Scientist: What surface does this binder cover, on the riboflavin biosynthesis protein from a Poribacteria bacterium?

The target sequence is: MKIFVDFRSIALTKANVAVTVGVFDGVHIGHQTVIQRLISKAKNRDLLAAVLIFDPSPVEYFQSNQHKSSLTDRNQKITIFERLGLDLMVMVPFSSSIVRQSADEFLQEVLIRQLRAKAVVSGYDWQFGKGRAGNPRFLKSVGERHGVDIEIVAPRYIDGKPVHSTWIRKEVERGNLNLVANLLGRKYAIAGTVIKGDQRGRKIGFPTVNINTGELVLPPSGVYAIRANFGDRSFEGVLNMGTRPSFDDQKFQVEAHLFDFNQIVYGQQVEMTLVDKIREERKFSDLDGLTNQIRADIDSARSALLRTKF

The starting minibinder, 72 residues long, is: SFEELEEVLEERARSNPEAREFLEALQELKERETARLRREGFSEEEIAAALDQSWGLKFLAGTMRDLIEANR

Structure prediction before any mutation:
């Protein structure tokens, strides 16, 4: 898959495309259906399959930076899009100029002129469910005026509900990770940067790495069995997520103990797949209680990981 | 909706210059497209539906969905 960070660089390809546009946070089963339909249409029409992503997203301009709201980071999206078989990814900042454009103007100026789109595949628009706002005749007329095939893909349903990212974020926050896996078509994974921690685990014989997870939505505090990936290297481990008061504010800490791990990885990217929740957080009155619980957690995590085949 | 998104942006624009820029862009589109569609004989209901089909509006509203729902 080729990746472009502006419209000028993609114009050099001179290739005609079938395009879909969106945020695709989580790349859930509804998104995968849209992308699979896009790829099929692209093949049938001898087009390249392209996705247009707005990054930074609109919300990043004026939302609090401490609010966690993302299911996937940029690298996770790229990996999933490559596996799905997309040819092109265009990743541009969202701007007020996009907001000023009508549907016809966006189709003509962005999709046709900049991207050379011959077909557009669009997912379910949550605004289409409001009264007459979802009239497919309007979108059909826009496509006909510009000689572009526009296809709208129906949402996917789980438990009678349409799958969308807001629902999945809520279920991650609730800890319903089996349901989240059904909605995503994969186990939930937390990506981030390895950072320096307080090294408390090292003092008790269980060294840990701390992870800055950025804007990713986290499940509830507790202890989890994980598989951690550093590029091609894979490790099993135990993840502790907890909120501890600080002098300034409460901070959610993400700490992992990786099995058979003896490397310096500060500043490296990690993806941690959540395999199973082992337990809630507990308080310990002495070091022996804490140490015994960590040993039990390691044993439970190894058992859960042996049952889960990747 | 366009109206719900406009309300959230109006509140944010009091203290955020980028929210103000998006609000001005949204209002400019509303004025221009409303005038055009009225000249073409569309009803006010049809005009509101067409404004809701703006790609920029959809993406802005979609990414701000949690803020819009909290404002209700």
């Amino acid at each position: 898959m080729k990746i472009f960070v502006d419209f000028r660089s993609i114009a050099l390809t001179k290739a005609n495309v079938a395009v879909t546009v969106g945020v695709f946070d989580g790349v859930h089963i509804g998104h995968q259906t849209v992308i699979q339909r896009l790829i099929s249409k692209a093949k049938n029409r001898d087009l390249l399959a392209a996705v247009l992503i707005f990054d930074p997203s609109p919300v990043e301009y004026f939302q609090s930076n401490q609010h966690k709201s993302s299911l996937t980071d940029r690298n996770q999206k790229i990996t999933i899009f490559e596996r799905l078989g997309l040819d092109l990814m265009v990743m541009v900042p969202f701007s007020s100029s996009i907001v000023r454009q009508s549907a016809d103007e966006f189709l003509q100026e962005v999709l046709i002129r900049q991207l050379r789109a011959k077909a557009v595949v669009s997912g379910y628009d949550w605004q289409f469910g409001k009264g007459r706002a979802g009239n497919p005749r309007f979108l059909k007329s826009v496509g006909e005026r510009h000689g572009v095939d526009i296809e709208i893909v129906a949402p996917r349903y789980i438990d009678g509900k349409p799958v969308h990212s807001t629902w999945i974020r809520k279920e991650v926050e609730r800890g319903n990770l089996n349901l989240v896996a059904n909605l995503l078509g994969r186990k939930y994974a937390i990506a981030g940067t390895v950072i320096k921690g307080d090294q408390r685990g090292r003092k008790i014989g269980f060294p840990t790495v701390n992870i800055n997870t950025g804007e990713l939505v986290l499940p509830p505090s507790g202890v989890y069995a994980i598989r951690a990936n550093f590029g091609d290297r894979s490790f099993e481990g135990v993840l502790n997520m907890g909120t501890r008061p600080s002098f300034d504010d409460q901070k959610f800490q993400v700490e992992a103990h990786l099995f058979d791990f003896n490397q310096i990885v500060y500043g490296q990217q990690v993806e941690m797949t959540l395999v199973d929740k082992i337990r809630e957080e507990r308080k310990f009155s002495d070091l022996d209680g804490l140490t015994n619980q960590i040993r039990a957690d390691i044993d439970s995590a190894r058992s859960a990981l042996l049952r889960t085949k990747f | 909706s366009f109206e719900e998104l406009e309300e959230v942006l109006e509140e944010r624009a009091r203290s955020n210059p980028e929210a103000r820029e998006f609000l001005e862009a949204l209002q400019e589109l509303k004025e221009r497209e409303t005038a055009r569609l009225r000249r073409e004989g569309f009803s006010e209901e049809e005009i509101a539906a067409a404004l809701d089909q703006s790609w920029g509006l959809k993406f802005l509203a979609g990414t701000m969905r949690d803020l819009i729902e909290a404002n209700r």

Colleague: It covers a largely hydrophobic surface that includes the target's Phe62, Phe94, Val99 and Phe128, with charged Arg100 and Glu105 alongside. Every structure and outcome here is computed, and none rests on measurement.

Scientist: Take the swap L57F. Binder Leu57, in helix 3, has no consistent target contact. Is this mutant predicted to bind less well than the starting design?

Colleague: No, it is predicted to bind better, and it becomes the running best. Phe57 rests against target Phe128, so aromatic packing probably helps. Binder Asp52 also gains a salt bridge to target Arg132, which may contribute.

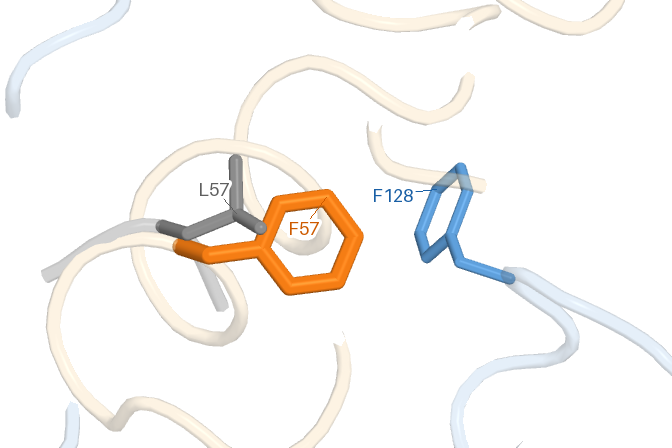
L57F beside target Phe128, with the old side chain gray, the new one orange and the target's residues blue. Here and below, any dashes link polar atoms that lie close in one sampled model; the text goes by what most predictions agree on, which may be fewer bonds.

Scientist: In G56E, the helix 3 glycine only grazes target Phe94, Ile98 and Val99. Should this mutant bind worse than the running best?

Colleague: Yes, it is predicted to bind far worse, so Gly56 stays. No reliable bound arrangement emerges, leaving no new contacts to describe. A long, charged side chain plausibly fits badly where glycine lies so near the target.

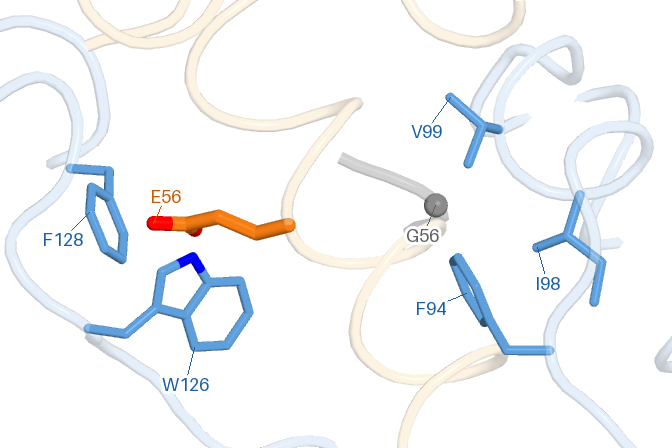
G56E laid onto the earlier design's pose, with target Phe94, Ile98, Val99, Trp126 and Phe128.

Scientist: Binder Glu18, in helix 2, leans on target Tyr61. What does E18K do to binding?

Colleague: Nothing notable; predicted binding holds steady, and the swap is not kept. Lysine also leans on Tyr61, suggesting that this contact uses the carbon stretch both side chains share, whatever their charge.

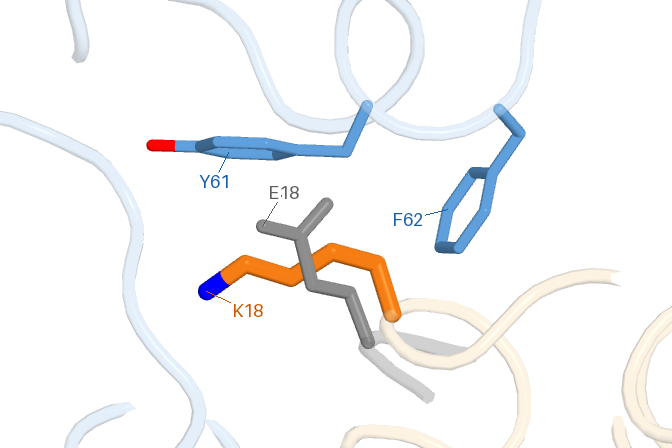
E18K with target Tyr61 and Phe62.

Scientist: Binder Lys58, in helix 3, lies against target Trp126. How does K58F stack up against the running best?

Colleague: Far behind it in predicted binding, so Lys58 stays. The phenylalanine meets target Tyr124, Leu139 and Ile152, while binder Asn16 loses its hold on target Tyr61 and Phe62. The new hydrophobic contacts apparently cannot replace what a flexible, charged lysine offers.

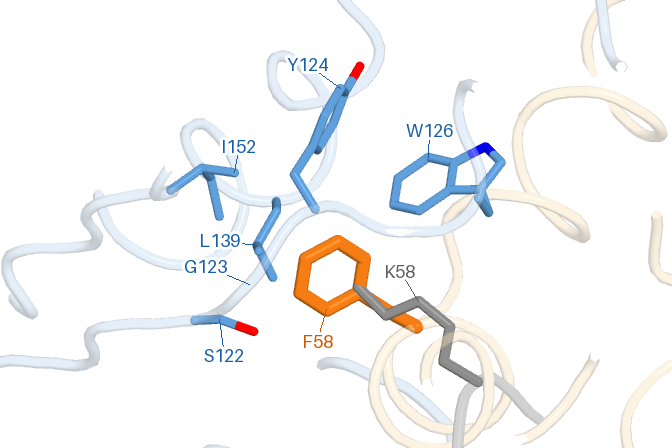
K58F with target Tyr124, Trp126, Leu139 and Ile152.

Scientist: N71L replaces a helix 4 asparagine that has no lasting target contact. Is this mutant expected to bind less well than the running best?

Colleague: No, it is expected to bind better, and N71L joins L57F in the running best. Leu71 settles on target Phe62, a natural partner for a nonpolar side chain. The binder also shifts on the target, and binder Arg36 gains a salt bridge to target Asp104, so the benefit may extend beyond the leucine's own contact.

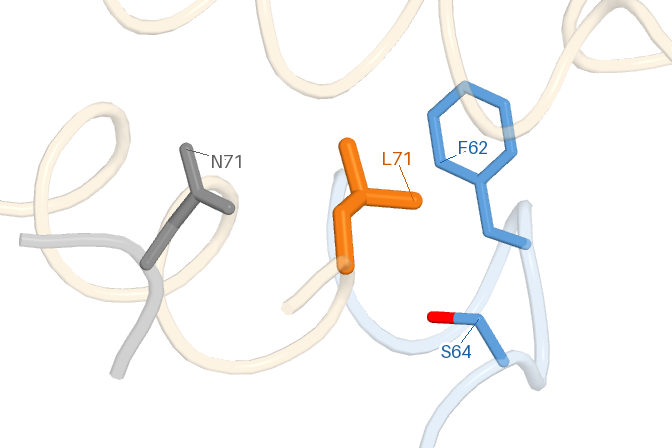
N71L with target Phe62 and Ser64, the old binder laid onto the new pose.

Scientist: In this pose, binder Gly56 just brushes target Ser122. Should G56E, on this background, bind worse than the running best?

Colleague: Yes, far worse by prediction, and it is set aside. Glu56 hydrogen-bonds to target His31, but with the binder in a different pose. Both G56E mutants suggest that glutamate cannot be accommodated without upsetting how the binder sits.

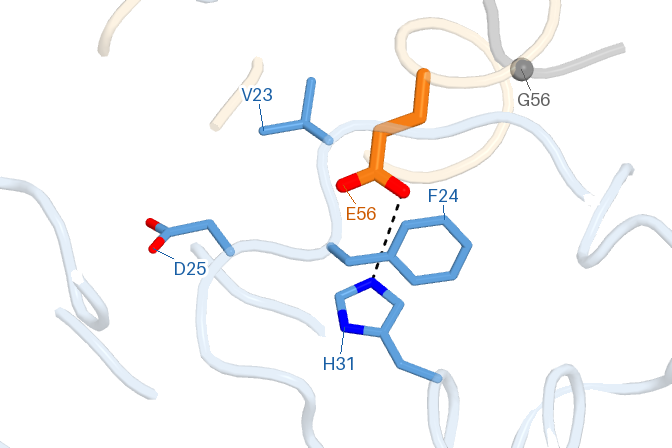
G56E with target Val23, Phe24, Asp25 and His31, the old binder laid onto the new pose.

Scientist: Binder Ala70, in helix 4, touches target Val59. What does A70G do to binding?

Colleague: It greatly weakens predicted binding, so Ala70 stays. Glycine keeps no stable contact, the pose shifts, and binder Phe57 loses target Ala103 and Phe106. The alanine's methyl probably helps seat the helix, and glycine may also make that helix less stable.

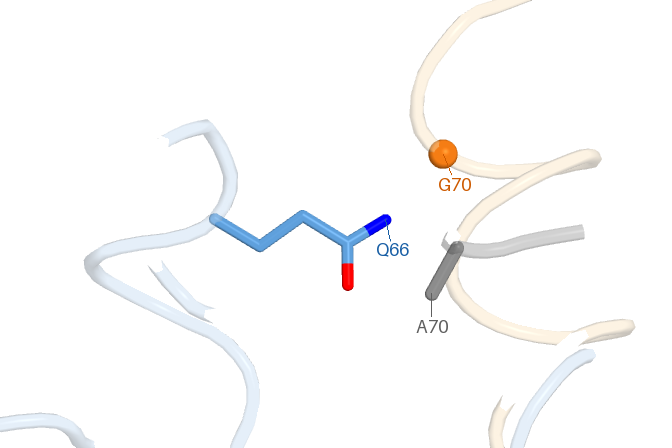
A70G with target Gln66, the old binder laid onto the new pose.

Scientist: Binder Lys58 now hydrogen-bonds to the backbone of target Ile98, Val99 and Gln101, and lies along target Phe106. How does K58W compare with the running best?

Colleague: Its modelled binding falls far behind, and lysine is retained. Tryptophan contacts target Leu139 instead, without those hydrogen bonds. Lysine's ammonium group suits backbone carbonyls, and both aromatic swaps suggest that a bulky ring is a poor substitute for a slender chain with a charged tip.

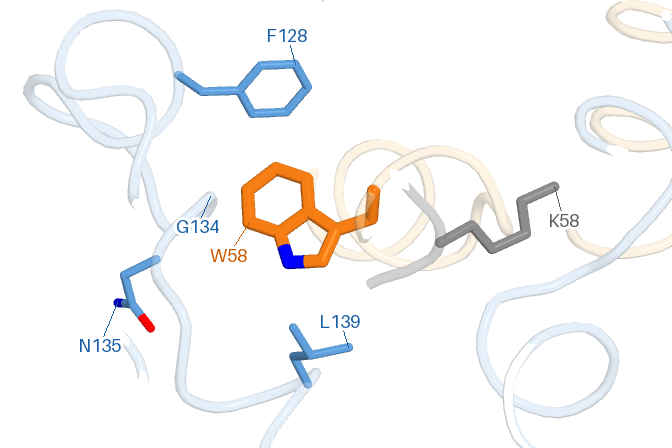
K58W with target Phe128, Gly134, Asn135 and Leu139, the old binder laid onto the new pose.

Scientist: Phe42, in a binder loop, rests on target Arg137 and Phe138. Should the F42D mutant bind worse than the running best?

Colleague: No, it is expected to bind about the same, and the running best stands. Aspartate makes no persistent target contact, so the ring's contacts appear dispensable, though new ones elsewhere might offset their loss.

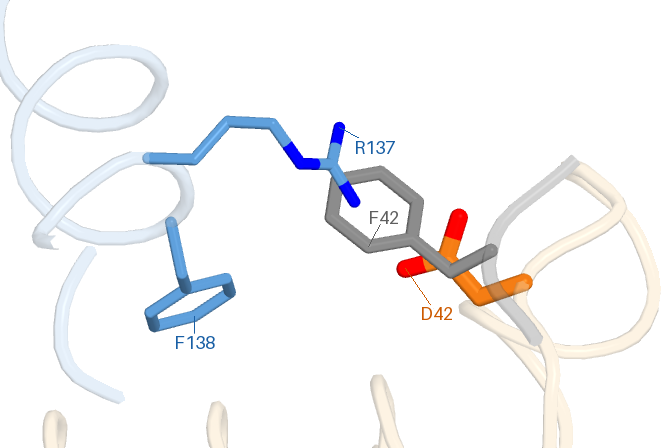
F42D with target Arg137 and Phe138.

Scientist: Binder Leu60, in the loop between helices 3 and 4, presses against target Gly22, Phe24 and Gly123. What does L60G do to binding?

Colleague: It greatly strengthens predicted binding and is carried into the running best. Gly60 only skims target Val21 and Gly22, while binder Ala61 trades target Phe128 for Gly123, and binder Arg65 reaches target Gln127. Removing the leucine may relieve crowding, or glycine's backbone freedom may let the loop fit better.

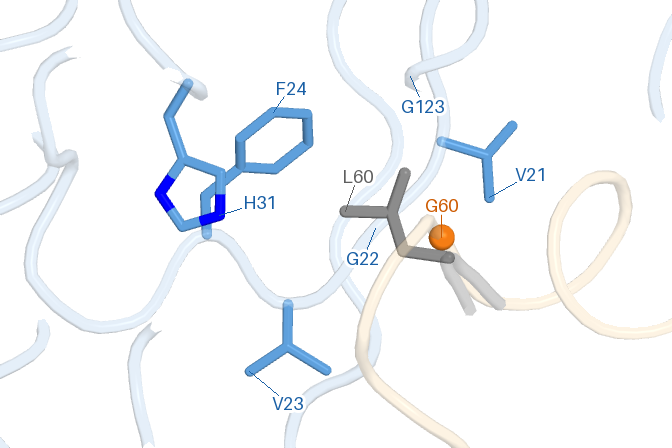
L60G with target Val21, Gly22, Phe24 and Gly123.

Scientist: Binder Glu40, in helix 2, scarcely reaches target Arg145. Is the E40R mutant predicted to bind less well than the running best?

Colleague: No, comparable binding is predicted, so Glu40 remains. The new arginine lies against Arg145, bringing positive charges together. Packing and repulsion may cancel, or the position may simply matter little.

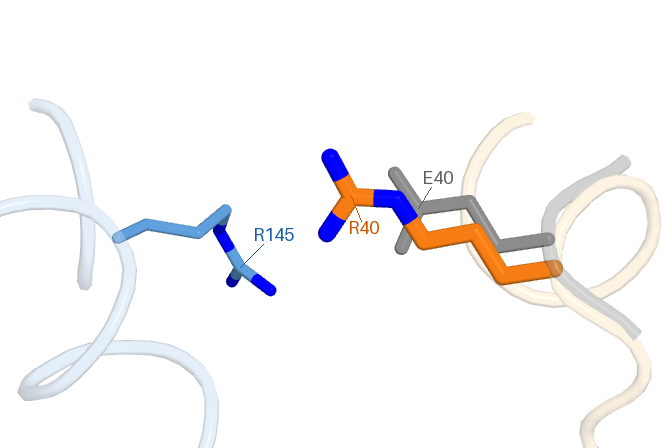
E40R with target Arg145.

Scientist: Binder Ala25, also in helix 2, sits against target Val99 and Arg100. Should A25D bind worse than the running best?

Colleague: No, the prediction is about the same, and the swap is not adopted. Aspartate keeps those contacts and adds a salt bridge to Arg100. The cost of stripping water from the charges may consume what the pairing earns.

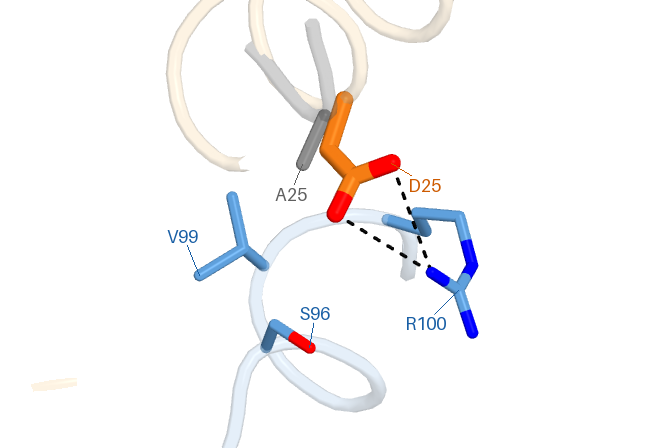
A25D with target Ser96, Val99 and Arg100.

Scientist: Binder Asp66, in helix 4, hydrogen-bonds to target Thr166 and forms a salt bridge with target Arg169. What does D66G do?

Colleague: Nothing notable to computed binding, so Asp66 stays. Glycine gives up those bonds and only grazes target Val59 and Thr166, while the backbone of binder Ala70 gains a hydrogen bond to target Gln63. The aspartate's bonds seem to bring little net benefit.

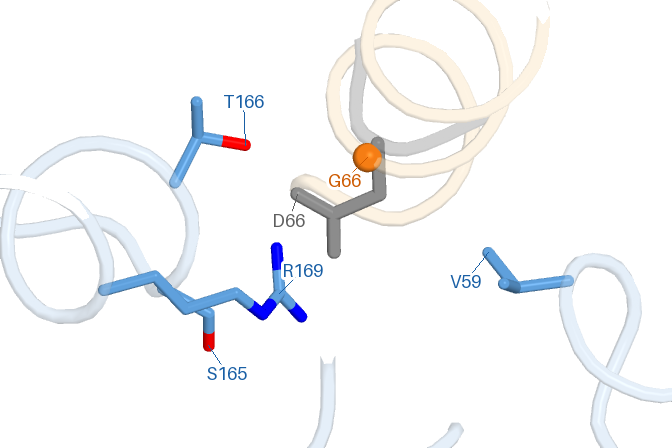
D66G with target Val59, Ser165, Thr166 and Arg169.

Scientist: E40M returns to binder Glu40 and its glancing contact with target Arg145. How does this mutant stack up?

Colleague: Roughly level with the running best in predicted binding, and it is not kept. Methionine lies along Arg145. With negative, positive and neutral side chains faring alike, this position probably contributes little.

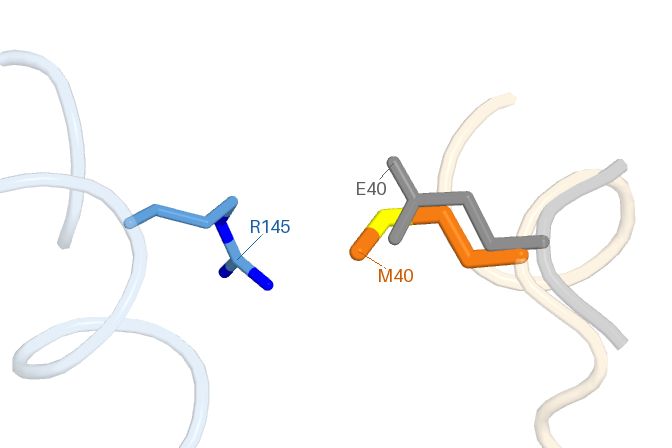
E40M with target Arg145.

Scientist: Binder Arg65, in helix 4, lies against target Trp126, Gln127 and His164. Would R65K be expected to bind less well?

Colleague: No, similar binding is expected, and arginine remains. Lysine keeps the target's Trp126 and His164 and exchanges Gln127 for Thr166. Either long, positive side chain seems to serve.

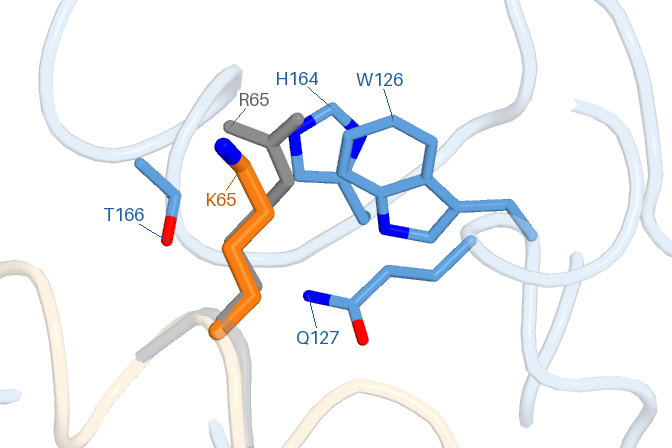
R65K with target Trp126, Gln127, His164 and Thr166.

Scientist: F42R replaces the binder's loop phenylalanine, which rests on target Arg137 and Phe138. Should this mutant bind worse than the running best?

Colleague: No, about the same is predicted, and Phe42 stays. Arginine loses that packing and puts a like charge near Arg137. Since aspartate is tolerated too, this loop position probably bears little of the load.

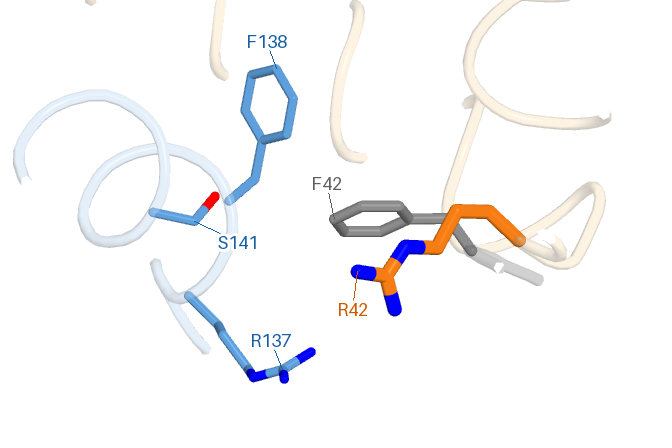
F42R with target Arg137, Phe138 and Ser141.

Scientist: D66E lengthens the binder aspartate that bonds to target Thr166 and Arg169. What does it do to binding?

Colleague: Predicted binding holds steady, so the running best is unchanged. Glutamate retains the salt bridge to Arg169 but lacks the hydrogen bond to Thr166. As with glycine, that suggests this position's precise polar contacts are optional.

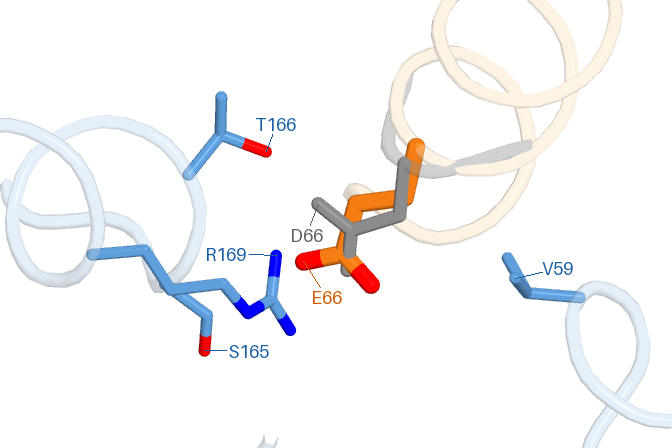
D66E with target Val59, Ser165, Thr166 and Arg169.

Scientist: Which design ranks best overall?

Colleague: The one carrying L57F, N71L and L60G, which is predicted to bind far better than the start and has a confidently modelled interface.

Its sequence is: SFEELEEVLEERARSNPEAREFLEALQELKERETARLRREGFSEEEIAAALDQSWGFKFGAGTMRDLIEALR

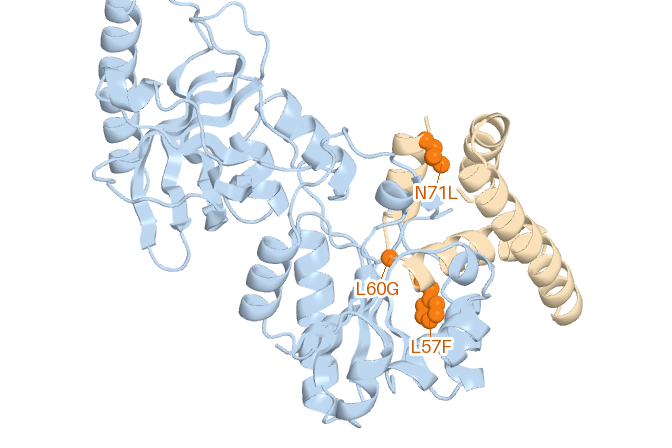
The whole final complex, with the target pale blue, the binder pale orange and the side chains that differ from the start as orange spheres.

Scientist: So what does this target want from a binder?

Colleague: The predictions favor well-placed hydrophobic side chains. An aromatic ring suits binder position 57, which ends up among the target's Ala103, Phe106, Leu107, Val120 and Leu139, and leucine at 71 suits target Phe62. Alanine at 70, against target Val59, is much preferred to glycine. Binder Phe22 and Phe59 also cover target Phe94 and Val99, though no swap tests them.

They also favor lysine at binder position 58, where it can bond to the target's backbone, and glycine at 56 and 60, where space or backbone freedom seems to matter. They argue against glutamate at 56, bulky aromatics at 58 and leucine at 60. Binder positions 18, 25, 40, 42, 65 and 66 tolerate the swaps tried, and adding a salt bridge at 25 or removing one at 66 leaves predicted binding about where it was.